# Minibinder design against a thioredoxin-dependent peroxiredoxin

The target was a thioredoxin-dependent peroxiredoxin from Flavobacteriales.

Target sequence: MKLGDHIPTFSLEDNKGNWFNSDEFLYKKYFVLFFYPMNFTPMCTKEVCQFRDVNTDFNALDAVIVGINGQSTSSHEKFYTKHQLNFPLLSDKGAKLSKLLGIKKKFGLITPRETFVFNKQGKLIKHIVSNVAETHIEEAMQAIKKDQEN

Starting binder: MKYKAIVILESKEIDYEGELGSDVGSLEEIRKRLDGVRKWLKGALFPESLKRLKVKITIKNRETGVEESFTFWFEEWKRESEKLLKKIKAQ

A model of the two together, with the target as the first chain:
């Protein structure tokens, strides 16, 4: 995807068995879609918990955070409950959304750490590729604030 | 882009059952990528989780349609993946 591209229409199941539909929030919220490799790994747990800790700050900017990887809704719910998460985890089975976003898998096989920030009009305003969790949070926050000044 | 590799993981401990990923390439490219995934998993999971991680690797020759699959425990990865690569090459 390139900056300014429109968010693809998608529907994915979240950790509680509910469907998350991209169209439901269009024209209402900023989207912070963050992709991570696996639940229950030390580095992924750290990143997800950092997003948890700042979720209120994003919500105050009219932004929703969603975490995404290919694991099952059951795995997501266990991970969600264990770490007292406060945003949805989406199951990207078959890498459907990952493919639409043009995500290239690490070693051809591993979901990378990438964050996509869409504005309320569904336009991509930031694409973050980093192994540093703080970079995802800082750059997503800055991109939303900058977009709100326009 | 003659061969396709599919990696499937099964672990009750991390509640993972299904495709980790797939990729296409030459057998040598697939060998390198599988080794990269093995090293990544070794760094990403606790040792006890690795001991209970079941792996299935399928390699398909996209020109002939012939495929071979091995299922093994993570600790056997190097040995079993090399056997699988040799077996599919001999087809």
């Amino acid at each position: 995807m390139k900056l300014g591209d429109h968010i693809p229409t998608f529907s994915l199941e979240d950790n509680k068995g509910n469907w998350f539909n991209s169209d439901e929030f269009l024209y209402k919220k900023y989207f912070v879609l963050f992709f991570y490799p696996m639940n229950f790994t030390p580095m992924c747990t750290k990143e997800v918990c950092q997003f948890r800790d700042v979720n209120t700050d994003f919500n105050a900017l009219d932004a929703v955070i969603v975490g995404i990887n290919g694991q099952s809704t059951s795995s997501h719910e266990k991970f969600y409950t264990k770490h007292q998460l406060n945003f949805p985890l989406l199951s990207d089975k078959g890498a459907k959304l990952s493919k639409l976003l043009g995500i290239k898998k690490k070693f051809g096989l591993i979901t990378p750490r990438e964050t996509f920030v869409f504005n309320k009009q569904g336009k991509l305003i930031k694409h973050i590729v980093s192994n540093v969790a703080e970079t995802h949070i800082e750059e997503a926050m800055q991109a939303i604030k900058k977009d709100q000044e326009n | 882009m003659k061969y396709k590799a599919i990696v499937i993981l099964e672990s009750k401990e991390i509640d993972y059952e299904g495709e980790l990923g797939s990729d296409v390439g030459s057998l040598e490219e697939i060998r390198k990528r599988l080794d990269g995934v093995r090293k990544w998993l070794k760094g990403a999971l606790f040792p006890e989780s690795l001991k209970r991680l079941k792996v299935k690797i399928t390699i398909k020759n996209r020109e002939t349609g012939v495929e071979e699959s091995f299922t093994f425990w993570f600790e056997e990865w190097k040995r079993e993946s090399e056997k699988l690569l040799k077996k599919i090459k001999a087809q």

All structures and effects on binding described here were predicted by computation, and none was measured in a laboratory.

## Round 1: Leu9Ala, Ile14Lys and Gly21Val

Leu9Ala, Ile14Lys and Gly21Val left predicted affinity about the same, so the starting design stayed. Ala9 lost a faint contact with target Met38, and Lys14 only grazed target Phe40, where isoleucine had packed. The binder shifted and gained contacts that may have compensated, including a backbone hydrogen bond from its Glu17 to target Gln71.

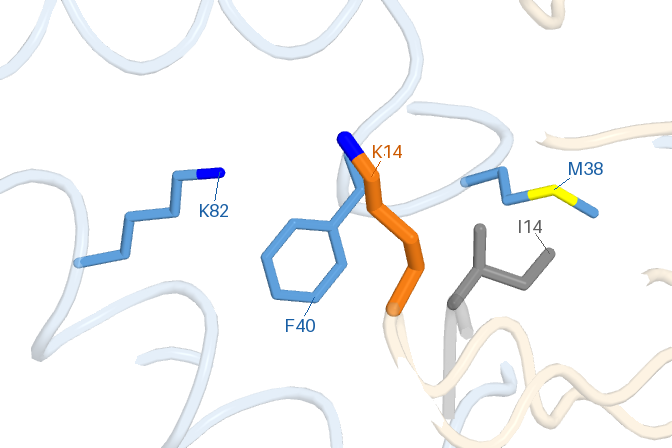
Ile14Lys, with the old side chain gray, the new one orange, and target Met38, Phe40 and Lys82 blue. The close-ups each come from a single predicted structure, whose polar contacts are dashed; the text counts only contacts that most of the models share.

## Round 2: Leu20Arg and Leu41Met

Leu20Arg with Leu41Met was expected to make little difference and was not kept. On the binder's second strand, Arg20 gave up packing against target Ile110, while Met41 in the first helix settled against target Met38. One hydrophobic contact may have offset the other.

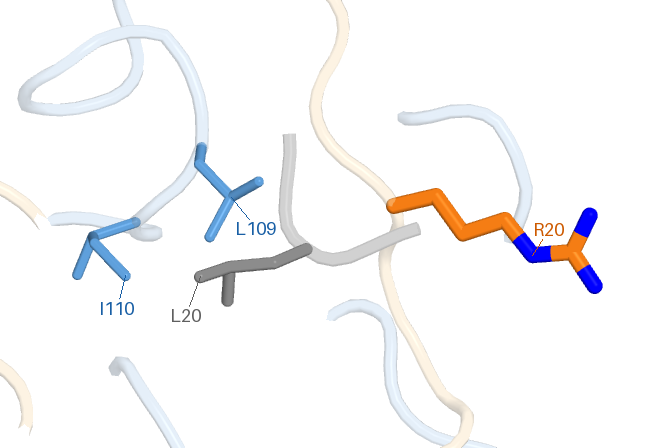
Leu20Arg beside target Leu109 and Ile110.

## Round 3: Arg33Tyr and Ala44Glu

With Arg33Tyr and Ala44Glu, predicted affinity increased, giving a new best design so far. Both sat in the binder's first helix. Tyr33 still packed against target Phe107 and added a hydrogen bond to its backbone. Ala44 had only brushed target Thr41 and Pro42, whereas the longer, negatively charged glutamate formed a salt bridge with target Arg113. Either mutation could have supplied the gain.

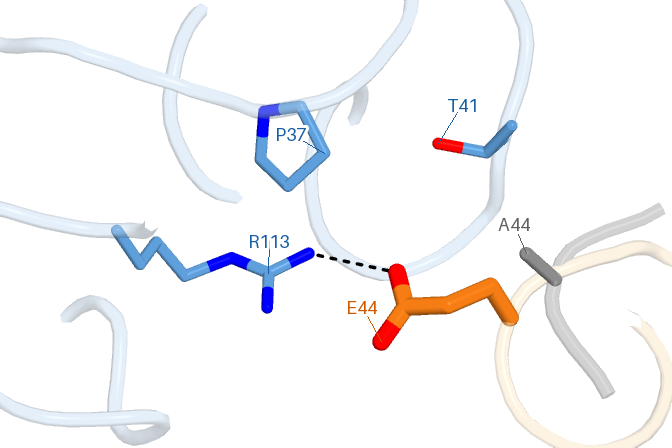
Ala44Glu with target Pro37, Thr41 and Arg113.

## Round 4: Ile14Asp, Tyr16Ile and Gly21Thr

Ile14Asp, Tyr16Ile and Gly21Thr were expected to hurt greatly and were discarded. The binder could not be placed reliably, leaving its new contacts unknown. Its Ile14 had rested against target Met38 and Phe40, and its Tyr16 against target Met38 and Gln71. A charged aspartate plausibly suited that hydrophobic patch poorly, although its effect was not isolated.

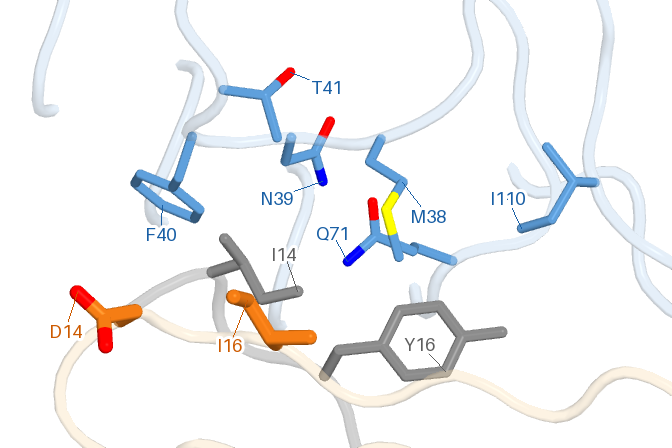
Ile14Asp and Tyr16Ile, overlaid on the earlier design's pose, with target Met38, Asn39, Phe40, Thr41, Gln71 and Ile110.

## Round 5: Ile14Val, Leu20Phe and Leu45Val

Ile14Val, Leu20Phe and Leu45Val sharply decreased predicted affinity and were dropped. No dependable binding arrangement emerged. Binder Ile14 had packed against target Met38 and Phe40, binder Leu20 against target Ile110, and binder Leu45 against target Thr41. All the replacements were hydrophobic, suggesting that size or shape mattered at one or more of these sites.

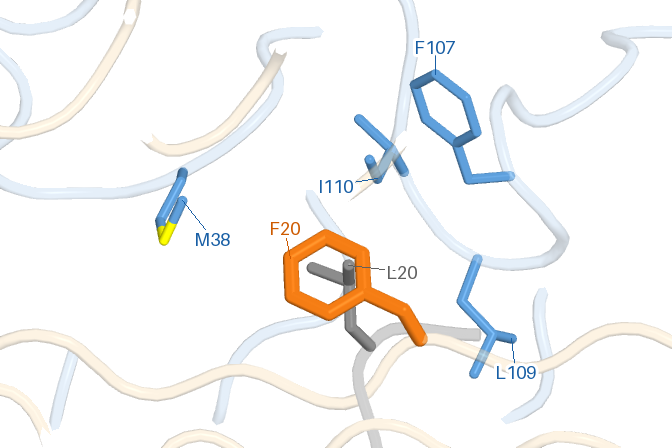
Leu20Phe with target Met38, Phe107, Leu109 and Ile110.

## Round 6: Asp15Pro and Gly21Thr

After Asp15Pro and Gly21Thr, predicted affinity fell far below that of the best design so far, which stood. On the binder's second strand, Asp15 had made backbone hydrogen bonds to target Gln71 and Ser75 and a salt bridge with target Lys78. Proline, lacking both the charge and a backbone amide hydrogen, made only glancing contacts. That loss probably outweighed a new backbone hydrogen bond between binder Thr21 and target Phe107.

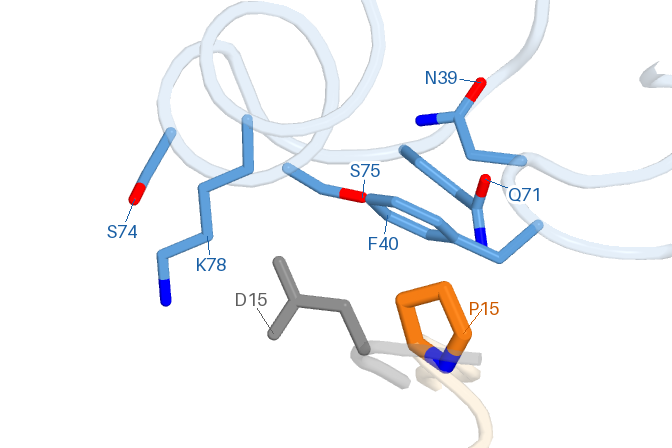
Asp15Pro with target Asn39, Phe40, Gln71, Ser74, Ser75 and Lys78.

## Round 7: Tyr16Leu, Gly21Thr and Tyr33Ala

Tyr16Leu, Gly21Thr and Tyr33Ala were expected to help, and all were carried forward. Leu16 traded tyrosine's contacts with target Met38 and Gln71 for Gly70 and Leu109. Where glycine had skimmed the surface, Thr21 hydrogen-bonded to the backbones of target Phe107 and Gly108, perhaps securing the strand to that loop. Ala33 lost tyrosine's hydrogen bond and most of its packing against target Phe107, so the ring appeared dispensable in this combination.

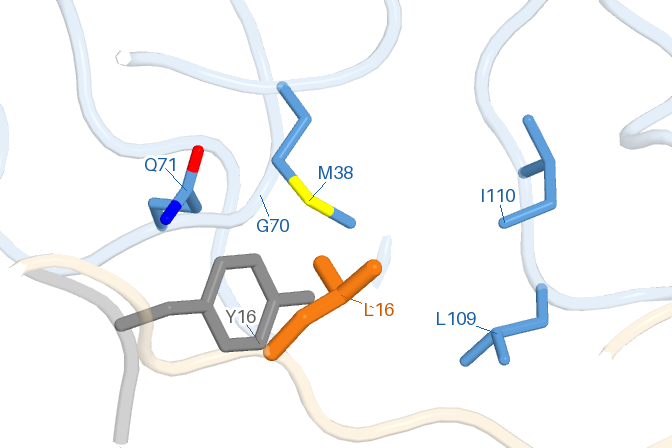
Tyr16Leu, with the old binder overlaid on the new pose, near target Met38, Gly70, Gln71, Leu109 and Ile110.

## Round 8: Leu9Tyr, Leu16Tyr and Val37Leu

Leu9Tyr, Leu16Tyr and Val37Leu brought a large decrease in predicted affinity and were set aside. Tyr9 packed against target Met38, Tyr16 moved to target Phe40 and Thr41, and Leu37 exchanged target Phe107 for Ile110. The larger side chains may have forced the accompanying shift of the binder, which gained salt bridges but lost packing between its Val7 and target Leu109.

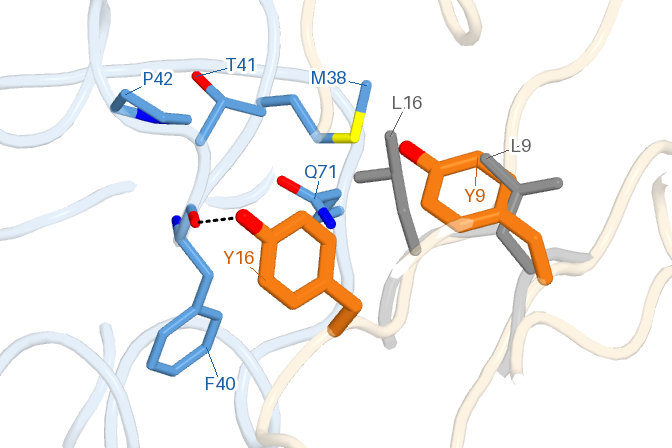
Leu16Tyr and Leu9Tyr, with the old binder overlaid on the new pose, near target Met38, Phe40, Thr41, Pro42 and Gln71.

## Round 9: Glu19Asp, Thr21Tyr and Gly36Ile

Glu19Asp, Thr21Tyr and Gly36Ile were expected to hurt badly, leaving the best design so far unchanged. Asp19, like glutamate, made only light contact. Tyr21 lost threonine's hydrogen bonds to target Phe107 and Gly108, and binder Leu16 left target Leu109. New packing between binder Ile36 and target Phe107 apparently could not compensate.

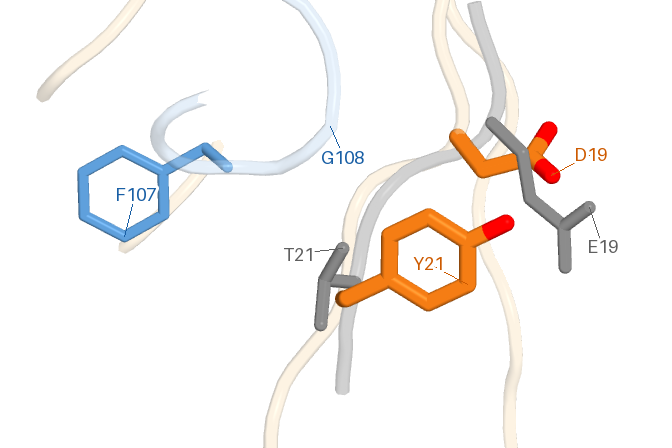
Glu19Asp and Thr21Tyr beside target Phe107 and Gly108.

## Round 10: Gly18Ala and Val24Phe

With Gly18Ala and Val24Phe, predicted affinity increased greatly, and this became the best design so far. Both second-strand positions had contributed little or no contact. Now Ala18 nestled against target Met38 and Gln71, and Phe24 reached target Leu109. The binder also shifted, bringing its Leu9 and Leu16 onto target Met38. Better coverage of these hydrophobic residues was a likely explanation, though neither mutation was tested alone.

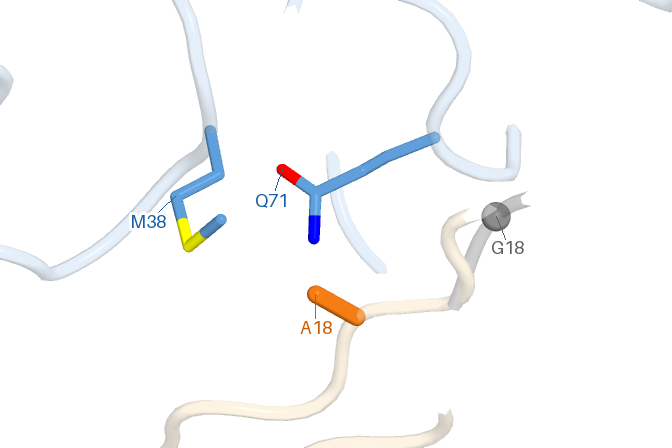
Gly18Ala, with the old binder overlaid on the new pose, beside target Met38 and Gln71.

## Round 11: Asp15Ile and Leu16Tyr

Asp15Ile and Leu16Tyr decreased predicted affinity steeply and were rejected. Ile15 lost aspartate's packing against target Phe40, while Tyr16 left target Met38 for Phe40 and Lys78. Together with round 8, this suggested that tyrosine fitted binder position 16 less well than leucine, although other mutations accompanied it each time.

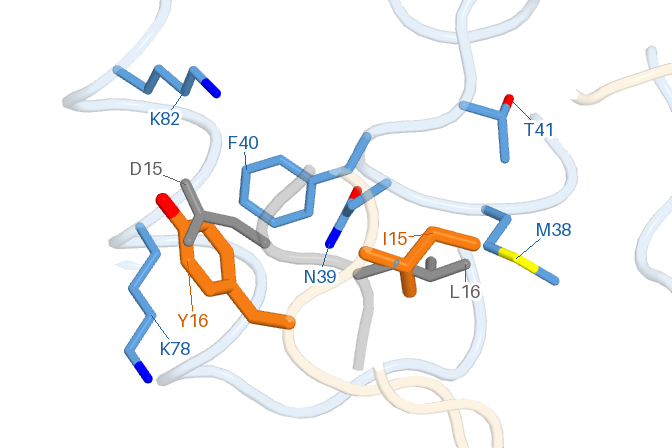
Leu16Tyr and Asp15Ile with target Met38, Asn39, Phe40, Thr41, Lys78 and Lys82.

## Round 12: Asp15Tyr and Phe46Leu

The pair Asp15Tyr and Phe46Leu was expected to hurt and was not adopted. Tyr15 preserved packing against target Phe40, but Leu46, in a binder loop, lost phenylalanine's contact with target Pro42. Aromatic rings pack well against proline, making that loss a plausible cause.

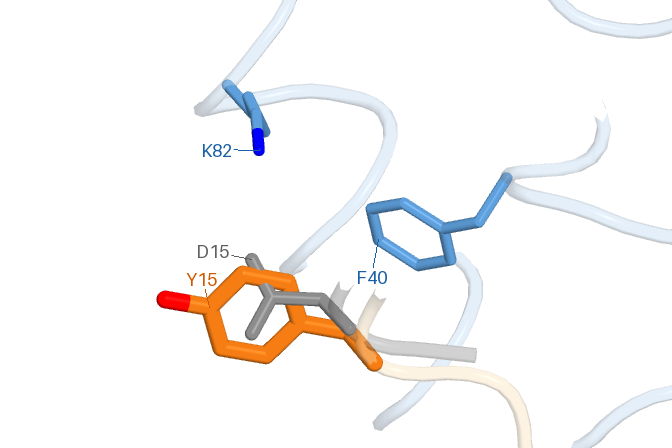
Asp15Tyr beside target Phe40 and Lys82.

## Round 13: Trp40Gln and Glu44Gly

Trp40Gln with Glu44Gly greatly decreased predicted affinity, and neither was retained. The variant's position on the target was uncertain. Binder Trp40 had spanned target Pro37, Met38, Phe107 and Ile110, a hydrophobic surface that the smaller, polar glutamine would probably cover poorly. Glycine had no side chain to replace Glu44, which had hydrogen-bonded to target Thr41, packed against its Met43 and paired with its Arg113.

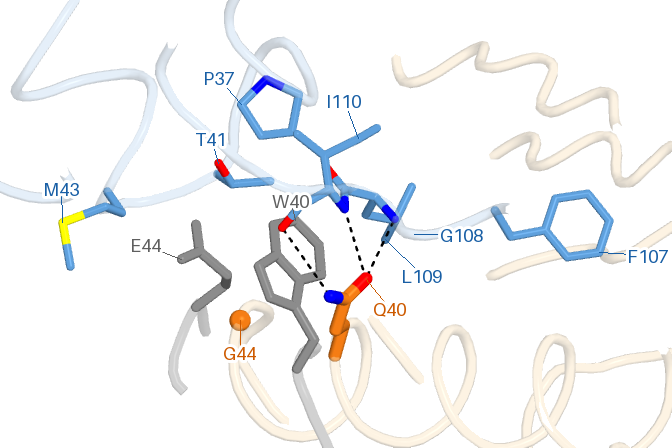
Trp40Gln and Glu44Gly with target Pro37, Thr41, Met43, Phe107, Gly108, Leu109 and Ile110.

## Round 14: Leu20Asn and Ser22Thr

Leu20Asn and Ser22Thr were expected to hurt severely and went no further. Polar Asn20 kept contact with target Leu109 but lost target Ile110. Thr22 lay against target Gly108 and Leu109 without serine's hydrogen bond to the Gly108 backbone. Either loss could have loosened the strand's hold on this loop.

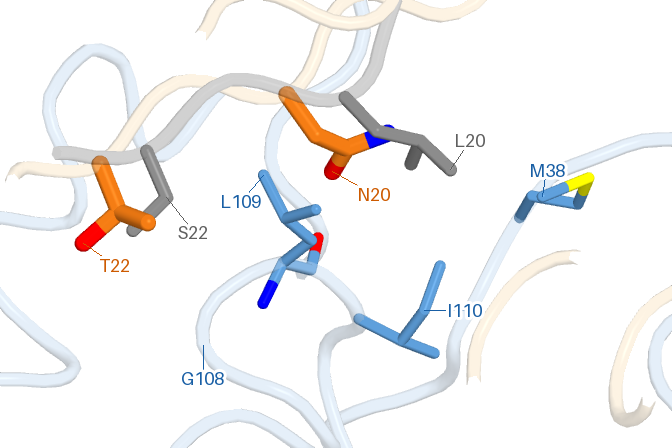
Leu20Asn and Ser22Thr with target Met38, Gly108, Leu109 and Ile110.

## Round 15: Val7Ser and Leu16Ala

Following Val7Ser and Leu16Ala, predicted affinity decreased sharply, and the best design so far remained. Ser7, on the first strand, lost a marginal contact with target Leu109, and Ala16 met target Phe40 instead of Met38. Binder Asp15 also left target Phe40, and binder Glu44 lost its hydrogen bond to target Thr41, suggesting that the smaller side chains unsettled the wider interface.

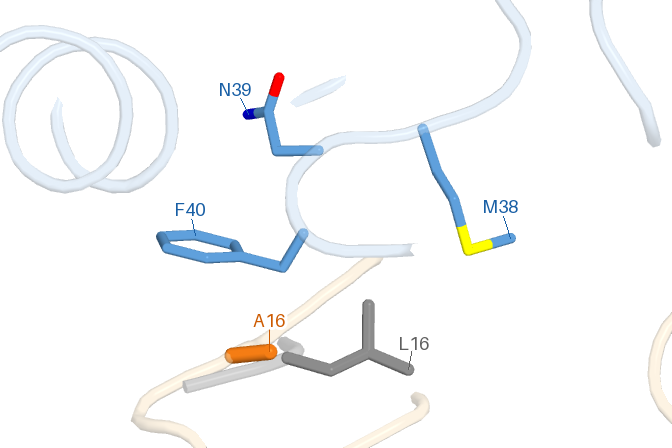
Leu16Ala beside target Met38, Asn39 and Phe40.

## The final design and what the predictions favor

The round 10 design was the best overall, with a confidently modelled interface and far higher predicted affinity than the start. Relative to the starting binder, it carried Tyr16Leu, Gly18Ala, Gly21Thr, Val24Phe, Arg33Ala and Ala44Glu.

Final binder: MKYKAIVILESKEIDLEAELTSDFGSLEEIRKALDGVRKWLKGELFPESLKRLKVKITIKNRETGVEESFTFWFEEWKRESEKLLKKIKAQ

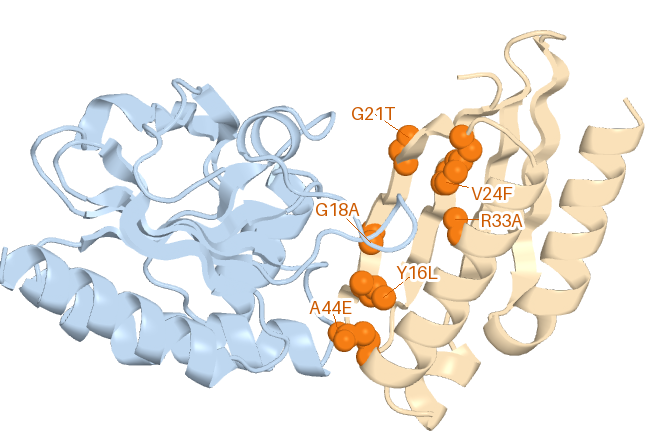
The final complex, with the target pale blue, the binder pale orange, and side chains that differ from the start as orange spheres.

The predictions favored hydrophobic coverage of two target loops. Binder Leu9, Leu16 and the small Ala18 gathered around target Met38, while binder Leu20, Phe24, Ala33 and Val37 covered target Phe107, Leu109 and Ile110. The large aromatic Trp40 bridged both patches, and binder Leu45 and Phe46 extended the cover to target Thr41 and Pro42.

The favored polar features were a glutamate at binder position 44 reaching target Arg113, a serine at 22 bonding to the backbone of target Gly108, and a backbone hydrogen bond from 17 to target Gln71. Binder Thr21 was retained but was no longer among the main contacts.

The predictions argued against replacing binder Asp15, especially with proline, exchanging Leu16 for tyrosine or alanine, putting asparagine or phenylalanine at 20, and shrinking Trp40, Glu44 or Phe46. Because every round combined mutations, these preferences for individual positions remained inferences.